The target is a CBS domain-containing protein from Rhodospirillales, possibly just one domain of it.

Target sequence: MLISGVLAYKGHKIYEISPGASLREAASLLLEKNIGAVICSDGSGGIVGILSERDIARAFARMGTDMIALSVADAMSRDVVACAADDHVEEILEIMTETRCRHIPVVKDGEVLGLVSIGDLVKASKRST

Starting nanobody, numbered sequentially like the target: QVQLQESGGGLVQAGESLRLSCAASGGTSSINTMGWFRQAPGKEREFVASIDRRGTTFYAMDFVKGRFTISRDNSKNTLYLQMNSLKPEDTAVYYCAATSRRYLAIKESKYDYWGQGTQVTVSS

Folding the sequences together gives this model.
Amino acid sequence: MLISGVLAYKGHKIYEISPGASLREAASLLLEKNIGAVICSDGSGGIVGILSERDIARAFARMGTDMIALSVADAMSRDVVACAADDHVEEILEIMTETRCRHIPVVKDGEVLGLVSIGDLVKASKRST
Amino acid sequence: QVQLQESGGGLVQAGESLRLSCAASGGTSSINTMGWFRQAPGKEREFVASIDRRGTTFYAMDFVKGRFTISRDNSKNTLYLQMNSLKPEDTAVYYCAATSRRYLAIKESKYDYWGQGTQVTVSS
């Protein structure tokens, strides 16, 4: 199965947030859109990070109530790895394990097409067996 | 041992174009992903673009995507960066990087091999 098939199944919507936004704004976006992660874009439109629910939980675990003062930039993962739409799900699962990335942007022709999670790929892998 | 050598840098006027090249040698059959990074004076090195062996590209910033084009010639083991409509803020040392890993990464620690850099200076 190709990553393009996963995007066709889950949908192609991309949600972004500024690195300067608060973690509360990020958490509200994740809740409103019913998603586990967002792409972090600076004012120039480039990808500078990925912020996940897991990142927010880690910020709270580390800092308690002091996390209220943190921005997206303070909590986001800057270790972004991207994949192609024509990559195989099994190969990307291996890459996710190797890099410890749970969310990977999908690119084609220089454009970001979507964001896939390890859960999305595990679900797609089970359908193929 | 993979070695990377950049060329094509120089001094240009704002609005002009430059094409950077990066020749790879030594064990190049193991290279999968190549990329460009840049470092402006007093700033941290930042990701510009990457391209895998199949030609899949990933750009850090939309405005660089509109003016910069990454490409590679696998038969010559050469990476290119076409830079159009150059601005003074594009002034930096540009570095070629490569990895055997089959992914497009923005973090410099994911790249195993580095060139020495080529200076690009854009005057107003």
């Amino acid at each position: 199965m190709l990553i393009s098939g996963v995007l066709a199944y889950k949908g192609h919507k991309i949600y972004e947030i500024s690195p300067g936004a608060s973690l509360r704004e990020a958490a509200s976006l994740l809740l409103e859109k019913n998603i586990g992660a967002v792409i972090c874009s600076d004012g120039s439109g480039g990808i500078v990070g990925i912020l996940s629910e897991r990142d927010i939980a880690r910020a709270f675990a580390r800092m308690g109530t002091d996390m209220i003062a943190l921005s997206v930039a303070d909590a986001m993962s800057r270790d972004v790895v991207a994949c192609a739409a024509d990559d195989h799900v099994e190969e990307i699962l291996e890459i996710m394990t190797e890099t410890r990335c749970r969310h990977i942007p999908v690119v084609k022709d220089g454009e970001v097409l979507g964001l896939v999670s390890i859960g999305d790929l595990v679900k797609a892998s089970k359908r193929s067996t | 041992q993979v070695q990377l050598q950049e060329s094509g840098g120089g001094l240009v006027q704002a609005g002009e174009s430059l094409r950077l090249s990066c020749a790879a040698s030594g064990g190049t059959s193991s290279i999968n992903t190549m990329g460009w990074f840049r470092q402006a004076p007093g700033k941290e090195r930042e990701f510009v673009a990457s391209i895998d062996r199949r030609g899949t590209t990933f750009y850090a910033m939309d405005f660089v995507k509109g003016r910069f084009t990454i490409s590679r010639d696998n038969s010559k083991n050469t990476l290119y960066l076409q830079m159009n409509s150059l601005k003074p803020e594009d002034t930096a040392v540009y570095y070629c990087a490569a990895t055997s890993r089959r992914y497009l990464a923005i973090k410099e620690s994911k790249y195993d091999y580095w060139g020495q850099g080529t200076q690009v200076t854009v005057s107003s």

All structures and outcomes here are model predictions, untested by experiment.

## Mutant 1: D52N

The binding outlook for D52N is likely neutral. Neither aspartate nor asparagine at this CDR2 position makes a lasting contact with the target, so the charge seems to matter little. A backbone hydrogen bond from binder A60 to target I47 disappears without evident cost, and the starting design remains the current lead.

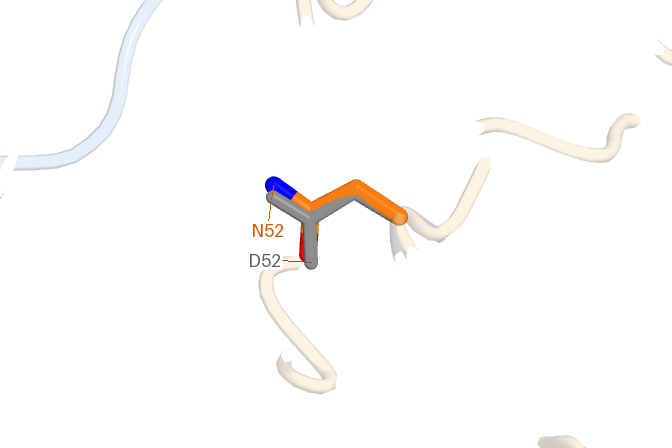
D52N, with no target residue near enough to draw; close-ups show old side chains gray, new ones orange and target residues blue. The close-ups each come from a single predicted structure, whose polar contacts are dashed; a bond that most other predictions lack is treated as absent in the text.

## Mutant 2: F58Y

With F58Y, the modelled complex seems far more loosely bound. In CDR2, F58 rests on a hydrophobic patch formed by target I47, A82 and V107. The mutant cannot be placed reliably, but its added hydroxyl plausibly finds neither room nor a partner there. F58 stays.

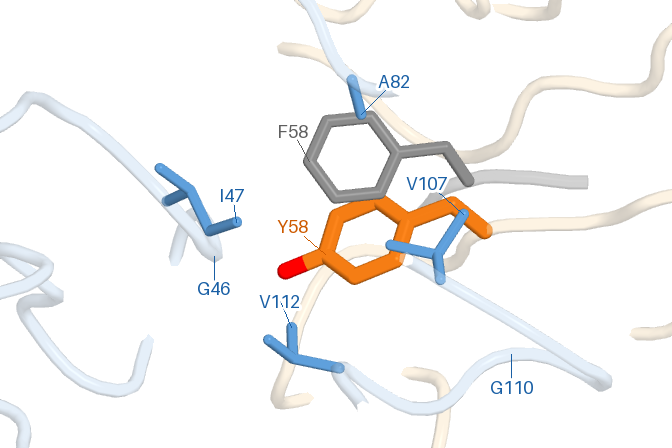
F58Y beside target I47, A82 and V107.

## Mutant 3: T33V

For the T33V mutant, we'd expect binding to be stronger than the current lead's. Neither side chain at this CDR1 position steadily touches the target, so the effect is probably indirect.

Binder F58 now reaches target V80. In CDR3, R101 loses its salt bridge to target E98, while R102 exchanges target D87 and E91 for a salt bridge to E94 and contact with I95. Replacing a hydroxyl with a methyl may resettle the loops, though the contacts don't establish why that helps. V33 is carried forward.

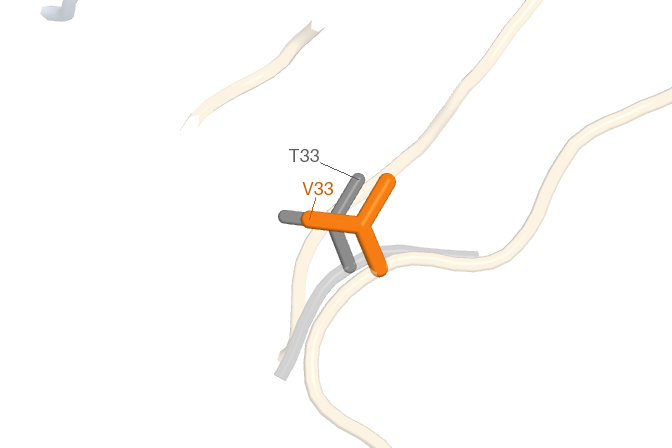
T33V, with no target residue close enough to show.

## Mutant 4: R54K

When R54K is introduced into the current lead, predicted binding holds steady. Lysine preserves the salt bridges from this CDR2 position to target D86 and D87, suggesting that either positive side chain serves. Binder F58 slips off target V80, and the edit is not kept.

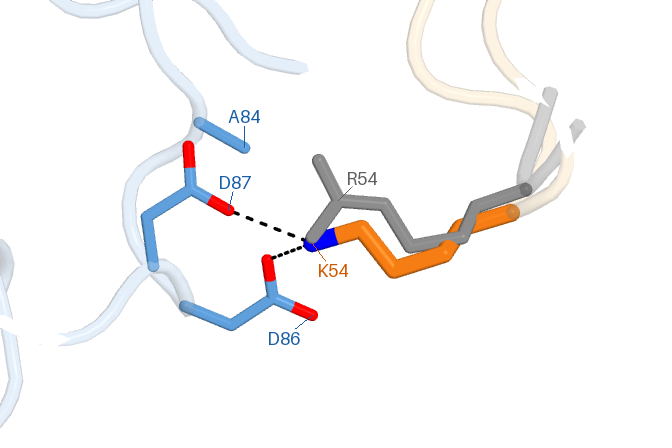
R54K near target D86 and D87.

## Mutant 5: F58Y with V33 in place

The outlook for F58Y on this background is likely very negative for binding. The phenylalanine here covers target I47, V80, A82 and V107, and tyrosine again leaves the binder's placement uncertain. The repeat strengthens the inference that this patch disfavors the hydroxyl. The current lead stands.

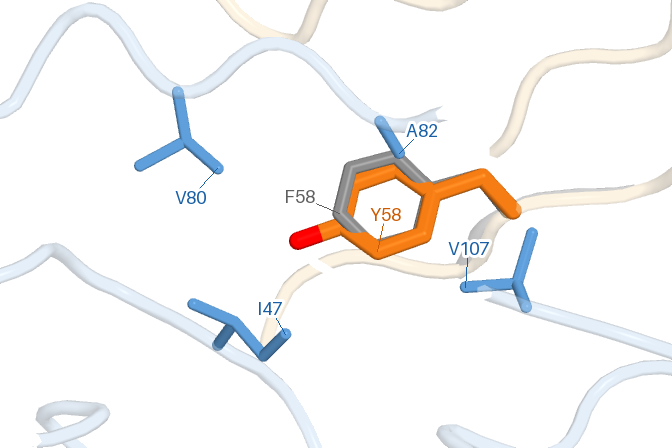
F58Y among target I47, V80, A82 and V107.

## Mutant 6: K107Y

With K107Y, the computed complex seems much more loosely bound. K107 in CDR3 lies against target D79, and the mutant has no dependable docked position. A flexible, positive side chain may suit this acidic spot better than a neutral ring, so K107 is retained.

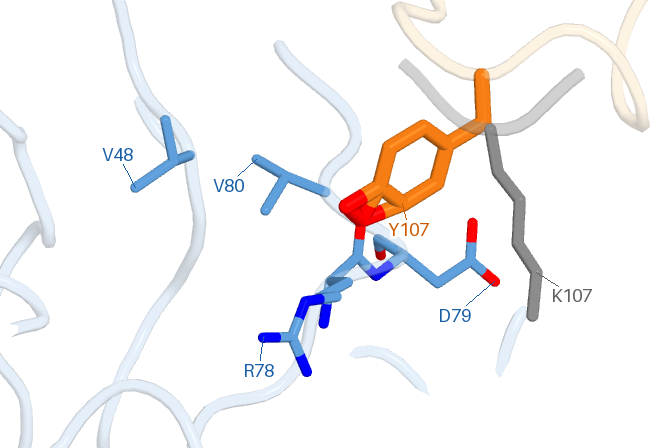
K107Y near target R78, D79 and V80.

## Mutant 7: R54L and K107E

For R54L with K107E, we'd expect binding to be far weaker than the current lead's. The nanobody docks differently. Its residue 54 gives up the salt bridges to target D86 and D87; the leucine instead touches A82, C83, A84 and V107, with a backbone hydrogen bond to target G110. Binder E107 loses the lysine's contact with target D79, which would tend to repel it.

Both edits remove positive charge facing acidic residues, so either could be responsible. Neither is kept.

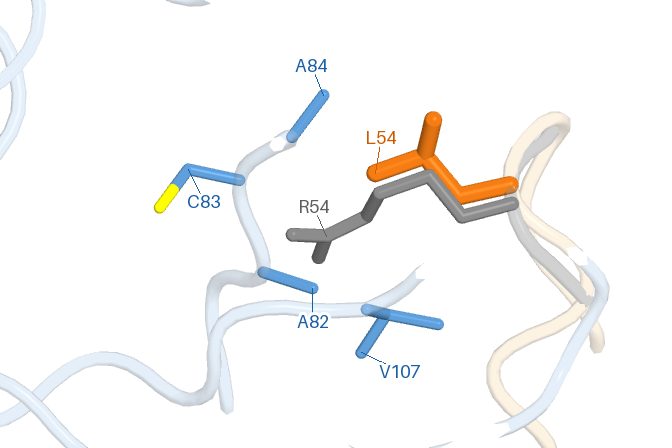
R54L near target A82, C83, A84 and V107, with the old binder laid onto the new pose.

## Mutant 8: F58L and I106M

When F58L and I106M enter the current lead, predicted binding improves. The smaller L58 keeps only target A82 from the phenylalanine's patch. In CDR3, M106 preserves the side-chain contact and backbone hydrogen bond with target V80 and also reaches I47. Binder R102 leaves target I95.

The flexible methionine may take over hydrophobic surface that the ring vacates, although the edits' contributions can't be separated. Both are carried forward.

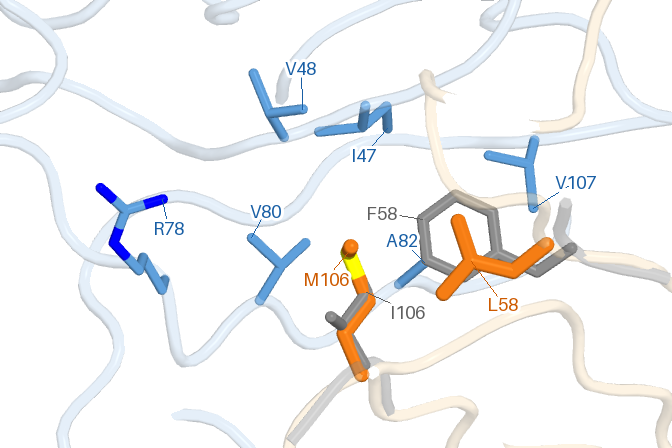
F58L and I106M around target I47, V80, A82 and V107.

## Mutant 9: Y59W and L104D

The binding outlook for Y59W with L104D is likely strongly negative. Y59 in CDR2 touches target G110 and makes a backbone hydrogen bond with I47. L104 in CDR3 both rests against target A82 and pairs with its backbone.

No reliable arrangement emerges for the mutant. Burying aspartate against nonpolar surface would be costly, but the larger tryptophan could also interfere. Both edits are dropped.

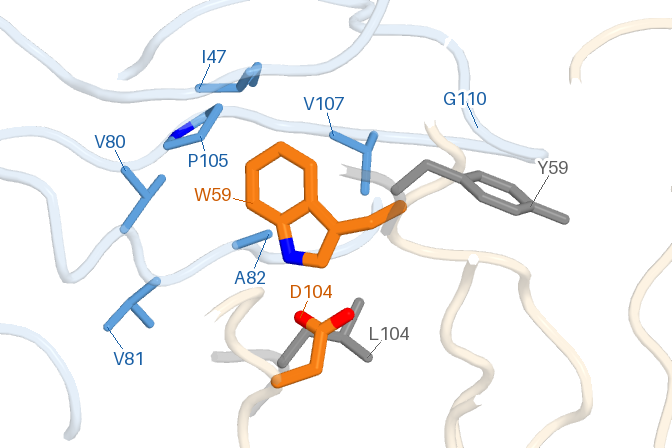
Y59W and L104D near target I47, A82 and G110.

## Mutant 10: A105Y

With A105Y, the predicted complex seems far more loosely bound. A105 in CDR3 only grazes target V80, whereas tyrosine settles against V81. Binder Y103 loses target V81 and T99 and picks up I92, while R102 loses its salt bridge to target E94.

The new ring appears to displace Y103, a cost that fresh contact between binder M61 and target P19 doesn't offset. A105 stays.

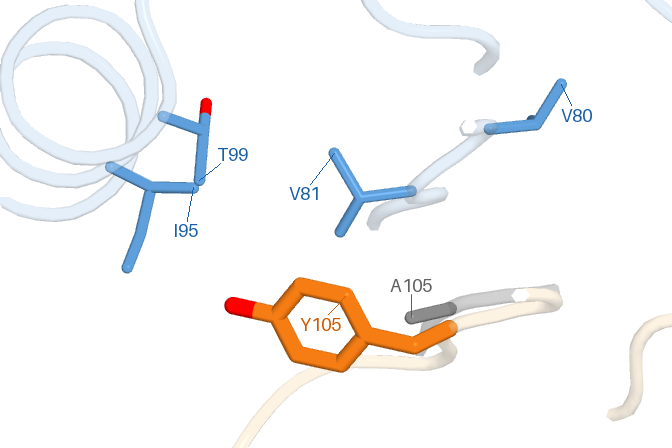
A105Y beside target V80, V81, I95 and T99.

## Mutant 11: T57P and K110R

For T57P with K110R, we'd expect binding to be stronger than the current lead's. In CDR2, proline trades threonine's hydrogen bond to the target G110 backbone for contact with D109. In CDR3, arginine keeps lysine's salt bridge to target D79 and also lies across V81 and T99. Framework residue M61 gains contact with target P19 and a backbone hydrogen bond to I47.

Proline may stiffen its loop, and arginine's broad tip may cover more surface, but neither can be credited alone. Both join the current lead.

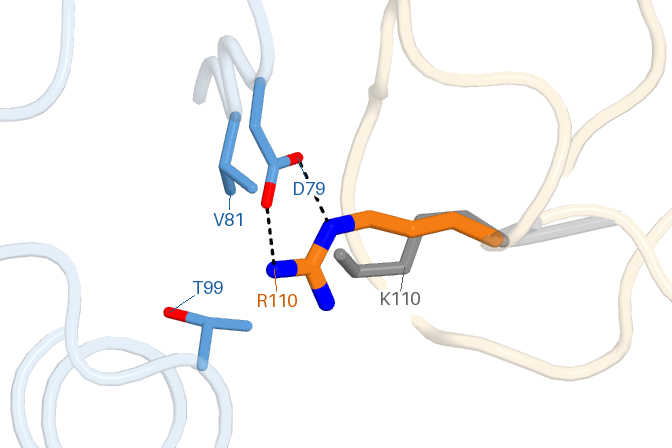
K110R beside target D79, V81 and T99.

## Mutant 12: L58F and R110T

When L58F and R110T are introduced, predicted binding declines. The restored F58 touches target I47 and V80 as well as A82, but the short T110 loses the salt bridge to target D79 and the contacts with V81 and T99. Binder T56 also leaves target V107.

Losing the arginine is a plausible cause, though it isn't isolated here. The current lead is unchanged.

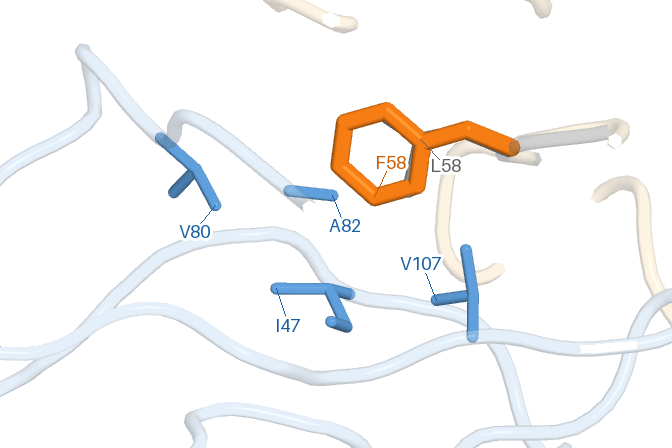
L58F near target I47, V80, A82 and V107.

## Mutant 13: A105W and M106I

The outlook for A105W with M106I is likely very unfavorable for binding. A105 just brushes target V80 and V81, while M106 contacts I47, V48 and V80 and bonds to the V80 backbone. The mutant finds no convincing fit.

Earlier leads tolerated I106, and tyrosine at 105 fared badly alone, so crowding by tryptophan is the likelier explanation. Neither edit is kept.

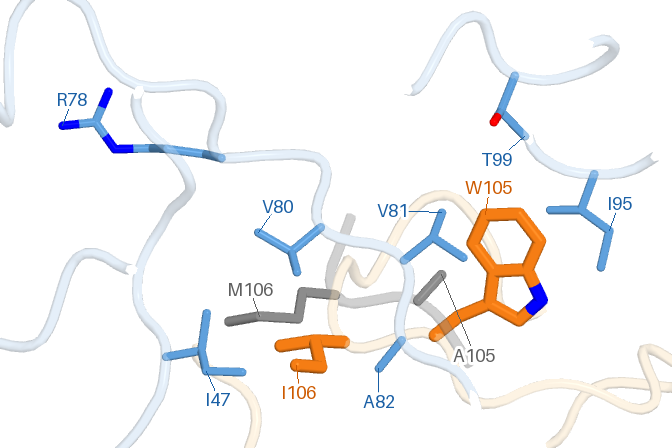
A105W and M106I near target I47, V80, V81 and I95.

## Mutant 14: R110L

With R110L, the modelled complex seems much more loosely bound. Leucine holds none of arginine's contacts with target D79, V81 and T99. Binder T56 also loses target A84, and binder M61 loses target P19 and its backbone bond to I47.

Lysine and arginine both bridge to D79, while threonine and leucine fail to engage, suggesting that reach and positive charge matter here. R110 stays.

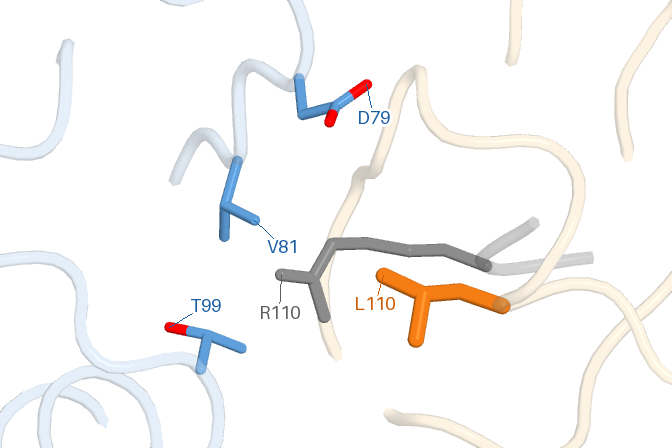
R110L near target D79, V81 and T99.

## Mutant 15: Y59Q and Y103A

For Y59Q with Y103A, we'd expect binding to be far weaker than the current lead's. Y59 contacts target G110 and the I47 backbone, and Y103 in CDR3 covers target V81, I95 and T99. Without these rings, the binder's position is unresolved. Alanine would leave Y103's largely nonpolar site uncovered, though glutamine may share the blame. Both edits are discarded.

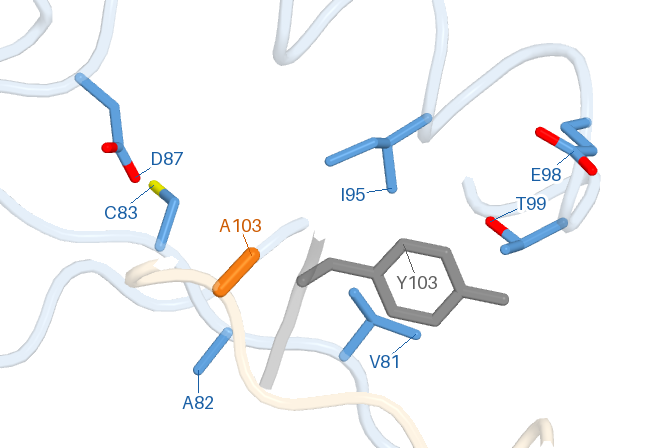
Y103A near target V81, I95 and T99.

## The final design

The best design is mutant 11, carrying T33V, T57P, F58L, I106M and K110R. It is predicted to bind far better than the starting nanobody, with a confidently modelled interface.

Final sequence: QVQLQESGGGLVQAGESLRLSCAASGGTSSINVMGWFRQAPGKEREFVASIDRRGTPLYAMDFVKGRFTISRDNSKNTLYLQMNSLKPEDTAVYYCAATSRRYLAMKESRYDYWGQGTQVTVSS

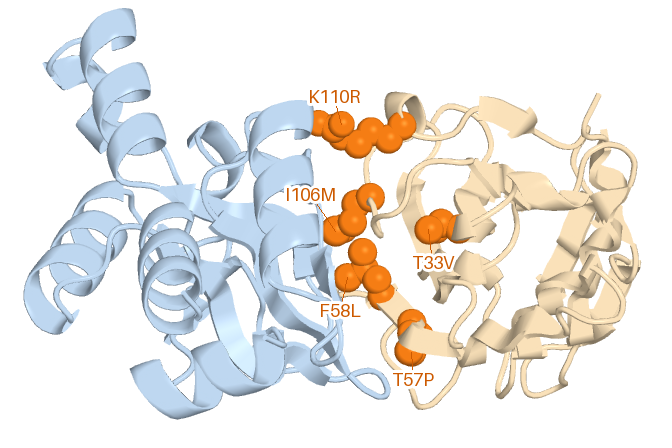
The final complex, with the target pale blue, the binder pale orange and side chains that differ from the start as orange spheres.

## What this target wants

The predictions favor a hydrophobic center secured by backbone hydrogen bonds. Binder L58, L104 and M106 cover target I47, V48, V80 and A82, while Y103 covers V81, I95 and T99. Binder L104 and M106 pair with the target backbone at A82 and V80, and binder Y59 and M61 do so at I47. Valine is favored at binder position 33, apparently indirectly, and proline fits at 57.

Around this center, the models favor long, positive side chains facing target acids: arginine or lysine at 54 for D86 and D87, R102 for E91, K107 beside D79, and R110 bridging to D79.

They argue against tyrosine at binder positions 58 and 107, bulky rings at 105, and losing the positive charge at 110. Changes to Y59, Y103 and L104, and removing the charge at 54, also look risky, though these appear only in paired edits.